Nanobody design against a Crp/Fnr family transcriptional regulator

The site on this Crp/Fnr family transcriptional regulator from Gammaproteobacteria posed a problem of charge and shape. It was largely helical and rich in carboxylates, with basic residues and exposed isoleucines among them, so a binder had to cover nonpolar patches without stranding the charges nearby. All structures were predicted, and effects on binding were assessed by computation, not by experiment.

Target: MDAFDQLRKIFSALSGDDRNALLRYATFLHHDGDGVKSGEVVEAAAKENPQGLLRPKNERVVMAIRRLSETYPMLNHDKLLKQSADLMSAHLVSGREAAEVIDELEEIFQSHYQIYIDE

Starting nanobody: EVQLVESGGGLVQPGGSLRLSCTTSTSFIHIRTLGWYRQAPGKQRELVASITSLGRTKYADSMKGRFTISRDNARNTVFLEMNNLTTEDTAVYYCNALRLQRDGDFRDYWGQGTQVTVSS

Folding the sequences together gives this model.
Amino acid sequence: MDAFDQLRKIFSALSGDDRNALLRYATFLHHDGDGVKSGEVVEAAAKENPQGLLRPKNERVVMAIRRLSETYPMLNHDKLLKQSADLMSAHLVSGREAAEVIDELEEIFQSHYQIYIDE
Amino acid sequence: EVQLVESGGGLVQPGGSLRLSCTTSTSFIHIRTLGWYRQAPGKQRELVASITSLGRTKYADSMKGRFTISRDNARNTVFLEMNNLTTEDTAVYYCNALRLQRDGDFRDYWGQGTQVTVSS
């Protein structure tokens, strides 16, 4: 059995987290043929955490979108942008209350973050 | 794909209580909103109660004070506790999940429904 076939079998049996770790290690080995040693931990594979920004009282929708974008800087998805814009339009055009729209914005951002974590 | 299985429906006398359960085939972690809807014969399906991933609940006005939605994330189960039932509550009750897909779109999933009949 050649080495690639063996690696394929191992990879198929691993959890999603372990698959990611293996890929990151392989990328590390490929990236620098003769690594320095300084003892640095490979952080490129770690998932980013949300920033700890608190929701102000009486927040305006525009400011909430800015705050949530800063809370989740790792999220870069065109569907999230569209979903946020649709909620802004519901506030500005259809007159939905800011607090309700902001509640929904937080739920949408959290949903996208959960997909990011599971990737 | 998400599969939803309702249980707990049945026949009950006016003033009685029932507890509906809905179990999902996937973790609640990706489900933005879980809800219960109902449809009486000849009527349109209507929201009864919903609960979001952050715990925010909504109830239709006619259900306030009588119905309670809750969830058990460890068991991937959402509940509807129905108290002080009347004949107007007779309907098929459907579980609904609004889930974010990996392509970034939200999709609704529906259970098969469980019959609740309130009759003397």

Numbering runs sequentially along each chain, not by an antibody scheme. Residues belong to the nanobody unless marked as the target's. Each variant was made from, and compared with, the current lead, initially the starting nanobody.

1. Histidine went in place of Arg32 in CDR1, which paired with target Glu104 and touched Ile108, and serine in place of Thr52 in CDR2, which hydrogen-bonded to target Glu107. The pair was predicted to boost binding and became the lead. His32 lay against target Glu107 and Ile108 and hydrogen-bonded to Ser111, while Ser52 kept the threonine's bond. The compact ring may have fitted better than arginine, though neither change was isolated.

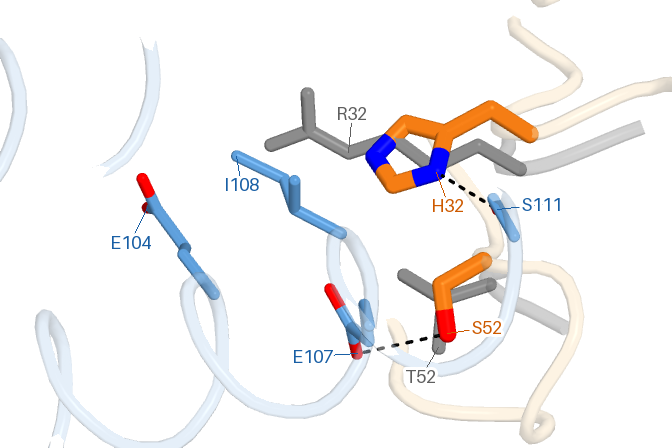
Histidine for Arg32 and serine for Thr52 near target Glu104, Glu107, Ile108 and Ser111, with old side chains gray, new ones orange and target residues blue. Throughout, dashed lines are the polar contacts of just the one model drawn; the text follows the consensus of the predictions, so the two can differ.

2. In CDR3, glutamate was put in place of Asp103, which grazed target Lys79, and serine in place of Asp105, which formed a salt bridge with it. This was a poorer predicted binder. Neither new residue held a steady contact, and although the Arg102 backbone reached that lysine, the lost charge pair was a likely cost.

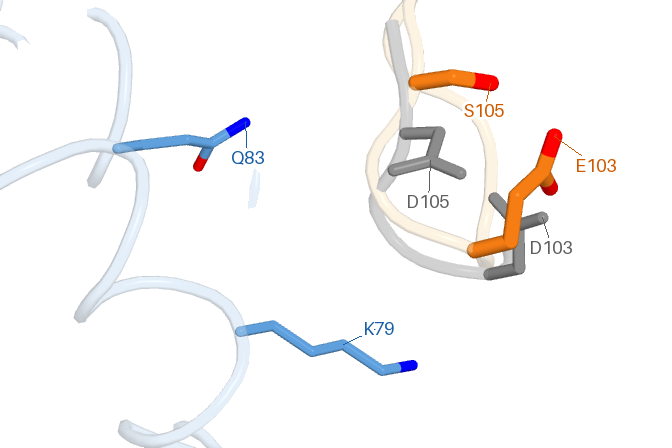
Glutamate for Asp103 and serine for Asp105, with target Lys79 and Gln83.

3. The only change was tryptophan in place of Gly104, whose backbone hydrogen-bonded to target Gln83. It was predicted to diminish binding sharply. No reliable pose emerged, so the cause was uncertain; the indole may have been hard to accommodate in this loop.

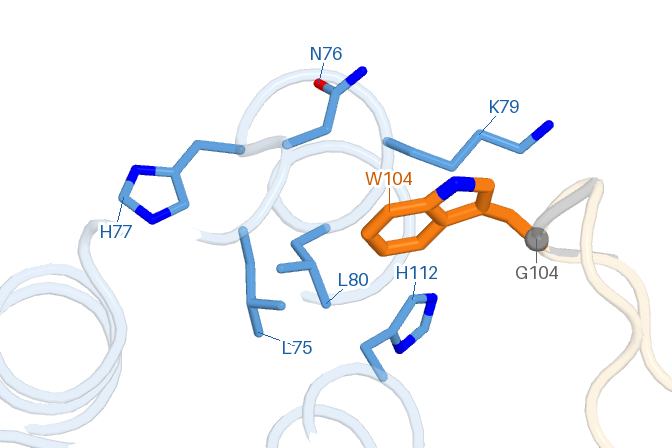
Tryptophan for Gly104, with target His77, Lys79, Leu80 and His112.

4. Lysine in place of Ile29, which rested on target Gln114, came with aspartate in place of Gly55, which had no steady contact. The changes were predicted to stabilize the complex and were carried forward. Lys29 still touched target Gln114 and added a salt bridge to Asp118. Asp55 stayed out of contact, making the new charge pair the likelier, though unproven, cause.

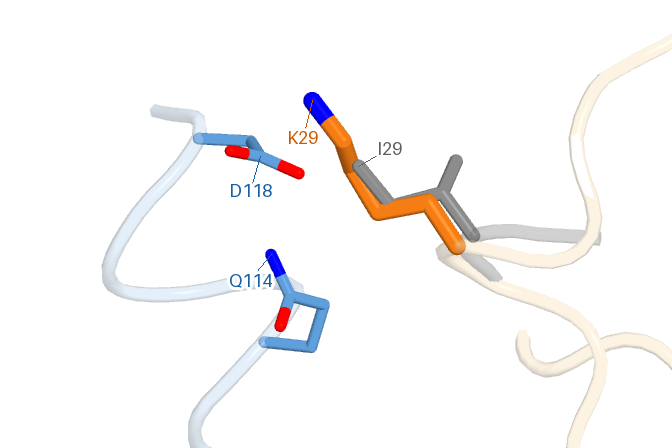
Lysine for Ile29, with target Gln114 and Asp118.

5. Valine was tried in place of Ser53, a CDR2 residue that only brushed target Glu107 and Ser111. A better predicted binder resulted and took over as lead. Val53 nestled against target Glu107 and Gln110, probably covering their methylene groups. Even polar side chains offer nonpolar surface.

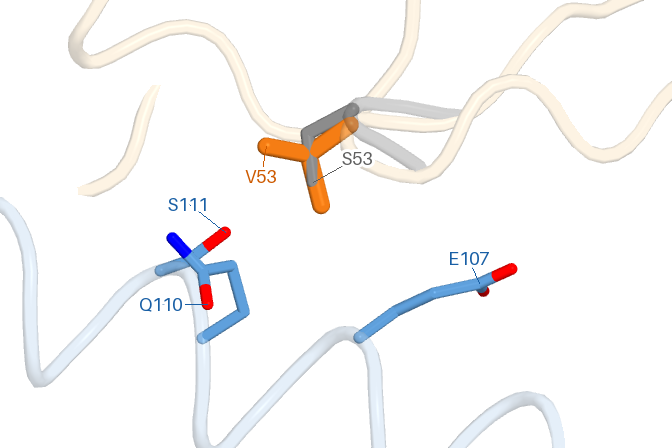
Valine for Ser53, with target Glu107, Gln110 and Ser111.

6. Proline went in place of His32, which contacted target Glu107, Ile108 and Ser111, and methionine in place of Leu100, which lay across target Ser111, His112 and Ile115. The predicted effect was strongly deleterious. Met100 kept the leucine's partners, but Pro32 touched only target Ser111, without a hydrogen bond, and CDR2 lost Gln110. Proline, with no donor and a constrained backbone, was the likelier culprit.

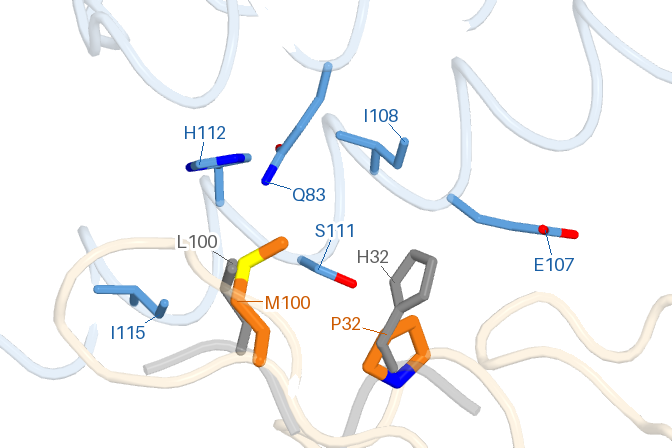
Proline for His32 and methionine for Leu100, with target Ile108, Ser111, His112 and Ile115.

7. Histidine in place of Ser52, hydrogen-bonded to target Glu107, was combined with glutamate in place of Asp105, paired with target Lys79. The variant was predicted to be neutral, and the lead stood. Both interactions survived, suggesting that chemistry mattered more than length here. Arg56 lost its bonds to target Asp103 without an evident net cost.

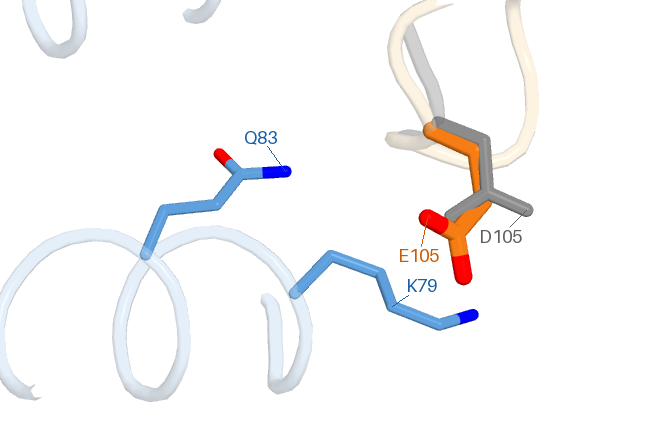
Glutamate for Asp105, with target Lys79 and Gln83.

8. Lysine went in place of His30, which touched target Gln114 and Ile115 and hydrogen-bonded to Asp118. With it came leucine in place of Phe28 and asparagine in place of Leu98, both without steady contacts. The set was predicted to be beneficial and became the lead. Lys30 took over the salt bridge to target Asp118 from Lys29, while the other new residues stayed out of contact. Position 30 may have presented the charge better, but indirect effects were also possible.

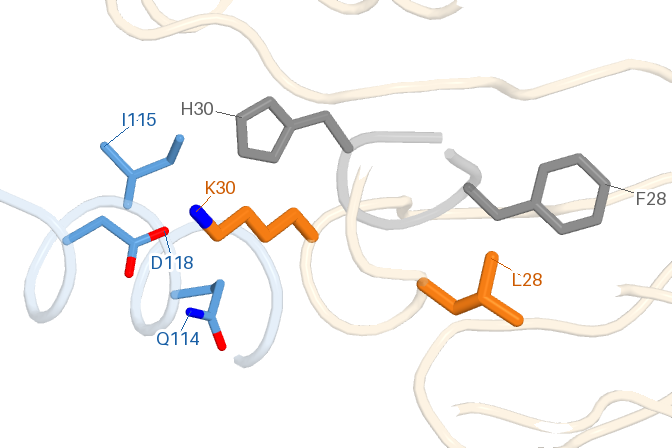
Lysine for His30 and leucine for Phe28, with target Gln114, Ile115 and Asp118.

9. Tyrosine was put in place of Lys30, the partner of target Asp118, and serine in place of His32, which covered target Glu107, Ile108 and Ser111. Predicted binding diminished greatly. Tyr30 offered target Asp118 only a neutral hydrogen bond, and Ser32 bonded to Ser111 without the ring's packing. Lost charge, lost surface or both probably outweighed the contacts that Phe106 gained.

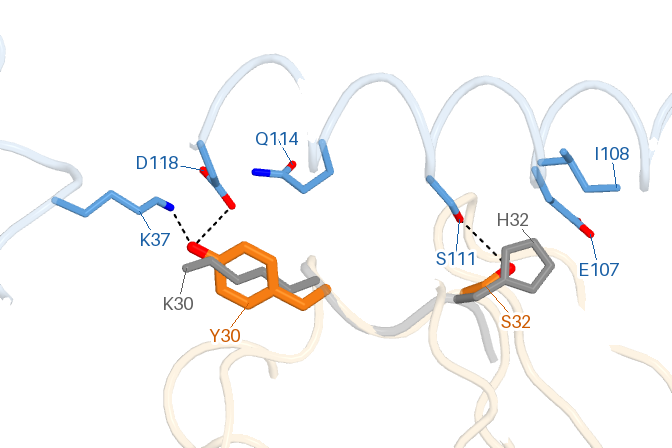
Tyrosine for Lys30 and serine for His32, with target Ile108, Ser111, Gln114 and Asp118.

10. Asparagine in place of Arg102, which bonded to the backbone of target Asp118, accompanied tyrosine in place of Gly104, whose backbone held target Gln83. Predicted binding was essentially unchanged, and neither was kept. Tyr104 preserved the backbone bond, hydrogen-bonded to target His77 and Glu119, and met Lys79, His112 and Ile115, whereas Asn102 merely skimmed Ile115. Gain and loss may have cancelled. Unlike tryptophan earlier, this ring found room at 104.

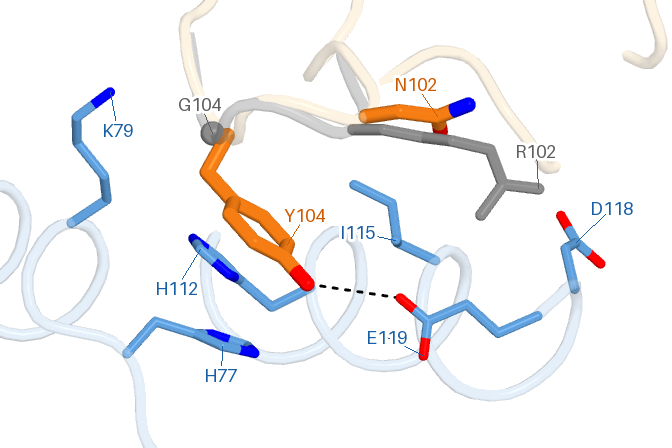
Tyrosine for Gly104 and asparagine for Arg102, with target His77, His112, Asp118 and Glu119.

11. Serine went in place of Leu100, which covered target Ser111, His112 and Ile115. Glutamate in place of Asp103 and leucine in place of Gly104 altered residues whose backbones held target Lys79 and Gln83. The result was a far poorer predicted binder, with no trustworthy pose. Removing the nonpolar side chain at 100 was a plausible cause, inseparable from the others.

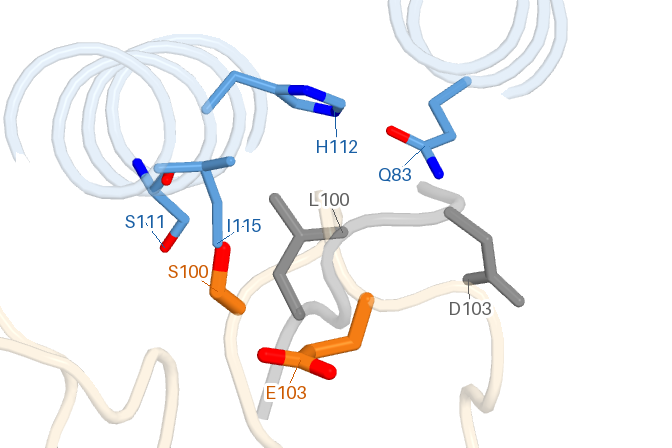
Serine for Leu100 and glutamate for Asp103, overlaid on the earlier design's pose, with target Gln83, Ser111, His112 and Ile115.

12. Asparagine was put in place of Leu54, which lay on target Glu106, Glu107 and Gln110; tyrosine in place of Arg56, which paired with target Asp103, Glu106 and Glu107; and glutamate in place of Asp105, the partner of target Lys79. They were predicted to destabilize the complex severely. Asn54 and Tyr56 hydrogen-bonded to target Gln110 and Asp103 respectively, but the arginine's salt bridges were gone. Glu105 kept its pairing, as in variant 7, so CDR2 was probably responsible.

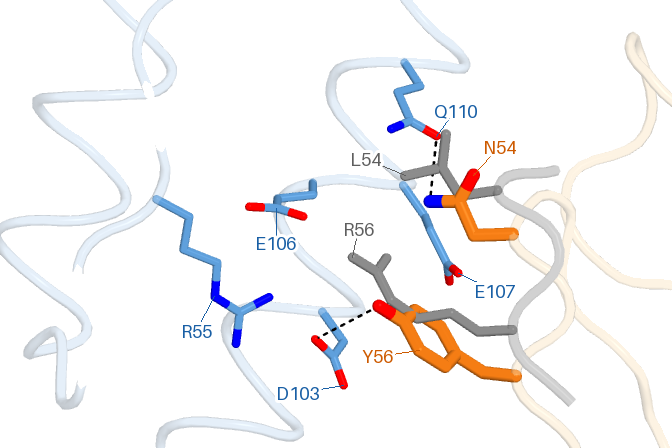
Asparagine for Leu54 and tyrosine for Arg56, with target Asp103, Glu106, Glu107 and Gln110.

13. Tyrosine went in place of His32, the hydrogen-bonding partner of target Ser111, and leucine returned in place of Asn98, which had no steady contact. This was predicted to be highly deleterious. Tyr32 touched target Glu107 and Ile108 but lost Ser111, and Leu98 remained out of contact. Since earlier leads had carried Leu98, a poor fit of the larger ring seemed the likelier explanation.

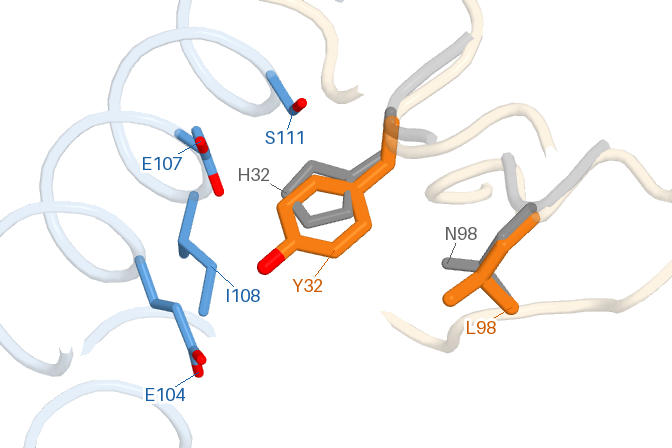
Tyrosine for His32 and leucine for Asn98, with target Glu104, Glu107, Ile108 and Ser111.

14. Asparagine in place of Ser52, bonded to target Glu107, was paired with arginine in place of Leu54, which rested on target Glu106, Glu107 and Gln110. The variant was a much poorer predicted binder. Asn52 kept the bond, and Arg54 hydrogen-bonded to target Gln110 and paired with Glu106, which Arg56 gave up. The neighboring arginines may have competed, but the contacts did not explain so large a drop.

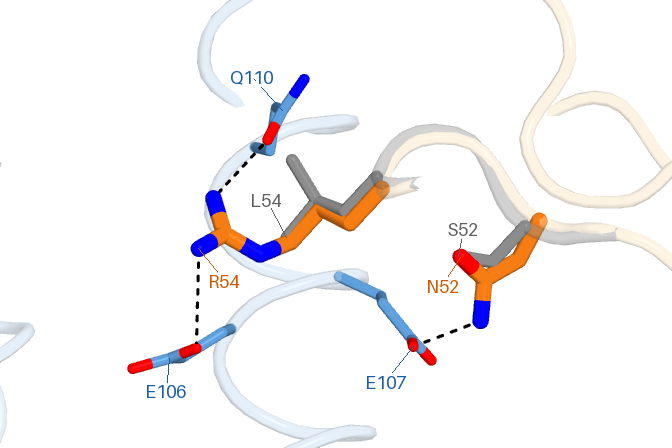
Asparagine for Ser52 and arginine for Leu54, with target Glu106, Glu107 and Gln110.

15. Tyrosine was again put in place of His32, the partner of target Ser111, now with glutamine in place of Phe106, which lightly touched target Gln83 and Ile108. A large destabilization was predicted. Tyr32 again missed target Ser111, and Gln106 only grazed Gln83. The repeat strengthened the case against tyrosine at 32, without isolating it.

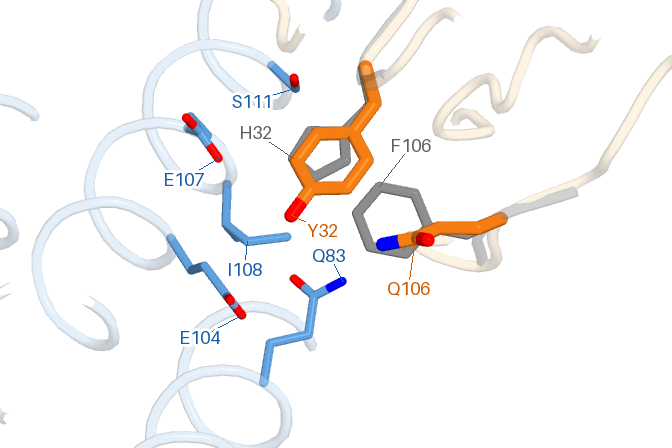
Tyrosine for His32 and glutamine for Phe106, with target Gln83, Glu107, Ile108 and Ser111.

16. Valine went in place of Leu100, on target Ser111, His112 and Ile115; tryptophan in place of Asp103, backbone-bonded to target Lys79; and methionine in place of Phe106, at the fringe of target Gln83 and Ile108. Together they were predicted to diminish binding greatly. Val100 kept its partners and Met106 stayed marginal, but both the backbone bond and the Asp105 salt bridge to target Lys79 disappeared, suggesting a disturbed loop.

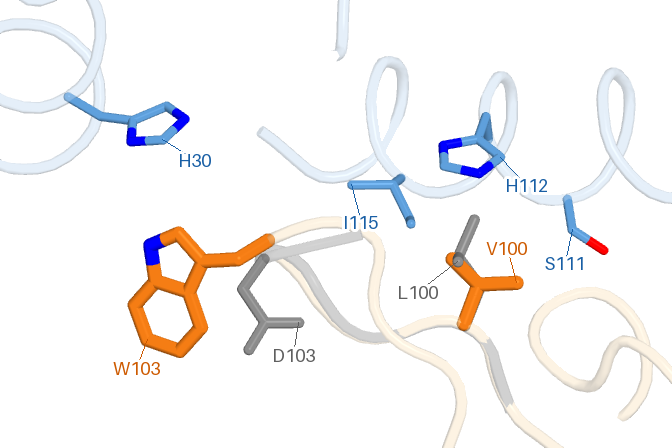
Valine for Leu100 and tryptophan for Asp103, with the old binder overlaid on the new pose, near target Ser111, His112 and Ile115.

17. This variant had tryptophan in place of Val53, which touched target Glu107 and Gln110; serine in place of Arg56, which engaged the acidic cluster; and phenylalanine in place of Leu100, beside target Ile115. It was predicted to be severely deleterious. No dependable pose was found, leaving crowding and lost charge as possible causes.

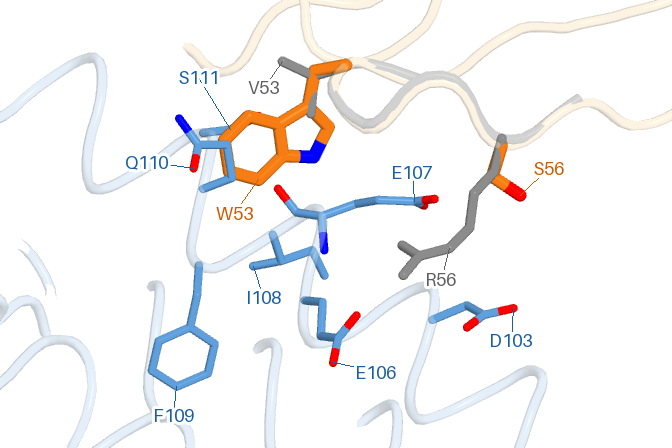
Tryptophan for Val53 and serine for Arg56, overlaid on the earlier design's pose, with target Asp103, Glu106, Glu107 and Gln110.

18. Phenylalanine went in place of Arg102, bonded to the backbone of target Asp118, and tyrosine in place of Phe106, which skimmed target Gln83 and Ile108. The pair was predicted to diminish binding. Phe102 leaned on target Ile115 and Asp118 but could not hydrogen-bond, Tyr106 remained peripheral, and Arg56 lost its bonds to target Asp103. The added packing apparently did not make up for the polar contacts.

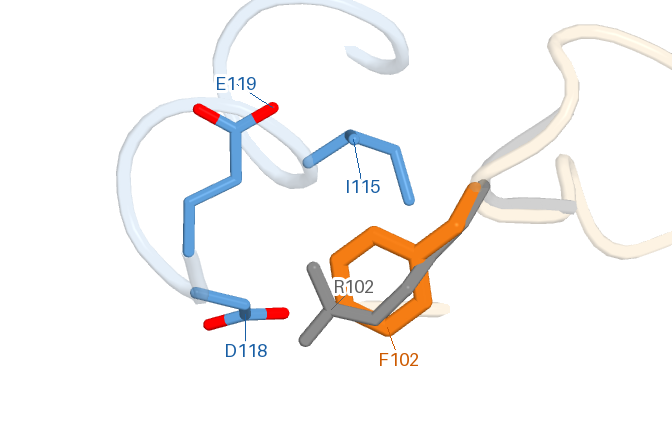
Phenylalanine for Arg102, with target Ile115, Asp118 and Glu119.

19. Phenylalanine in place of Leu54, on target Glu106, Glu107 and Gln110, joined serine in place of Asp103 and glutamate in place of Gly104, whose backbones held target Lys79 and Gln83. The complex was predicted to be greatly destabilized. Both backbone bonds persisted, and Glu104 touched target Lys79 and His112. However, Phe54 lost target Glu106, Val53 lost Gln110 and His32 no longer packed against Ser111, hinting at a poorer fit along the helix.

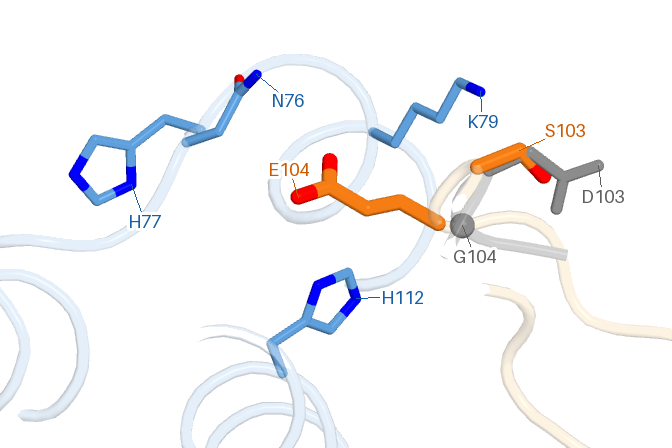
Glutamate for Gly104 and serine for Asp103, with target His77, Lys79 and His112.

Variant 8 was the best design overall, a far better predicted binder than the start, with a confidently modelled interface. It carried Leu28, Lys29, Lys30, His32, Ser52, Val53, Asp55 and Asn98.

Final nanobody: EVQLVESGGGLVQPGGSLRLSCTTSTSLKKIHTLGWYRQAPGKQRELVASISVLDRTKYADSMKGRFTISRDNARNTVFLEMNNLTTEDTAVYYCNANRLQRDGDFRDYWGQGTQVTVSS

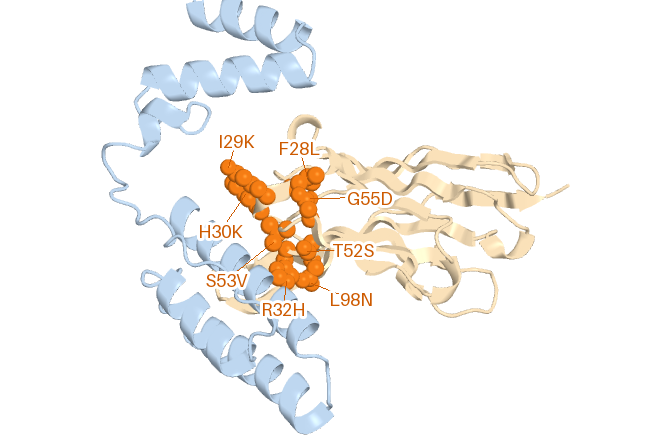
The whole final complex, with the target pale blue, the nanobody pale orange and side chains that differ from the start as orange spheres.

The predictions favored complementary charges around a compactly packed center. Lys30 met target Asp118, Arg56 engaged target Asp103, Glu106 and Glu107, Lys58 paired with target Glu104, and Asp105 with target Lys79. Arg56 and Lys58 did so despite lying near target Arg55 and Arg96. In the center, the models favored histidine at 32 for packing and a hydrogen bond to target Ser111, a donor at 52 for target Glu107, and aliphatic side chains at 53, 54 and 100. CDR3 added hydrogen bonds from the Arg102 side chain and the backbone at 103 and 104.

The predictions disfavored tryptophan at 104 and every variant that replaced His32, Leu54, Arg56 or Leu100, or removed the charge from Lys30 or Asp105. Those replacements came in combinations, so their individual costs remained uncertain. Histidine at 52, glutamate at 105 and tyrosine at 104 appeared tolerable in the pairings tried. Extra bulk or charge offered no assured predicted gain, particularly where existing contacts were given up for it.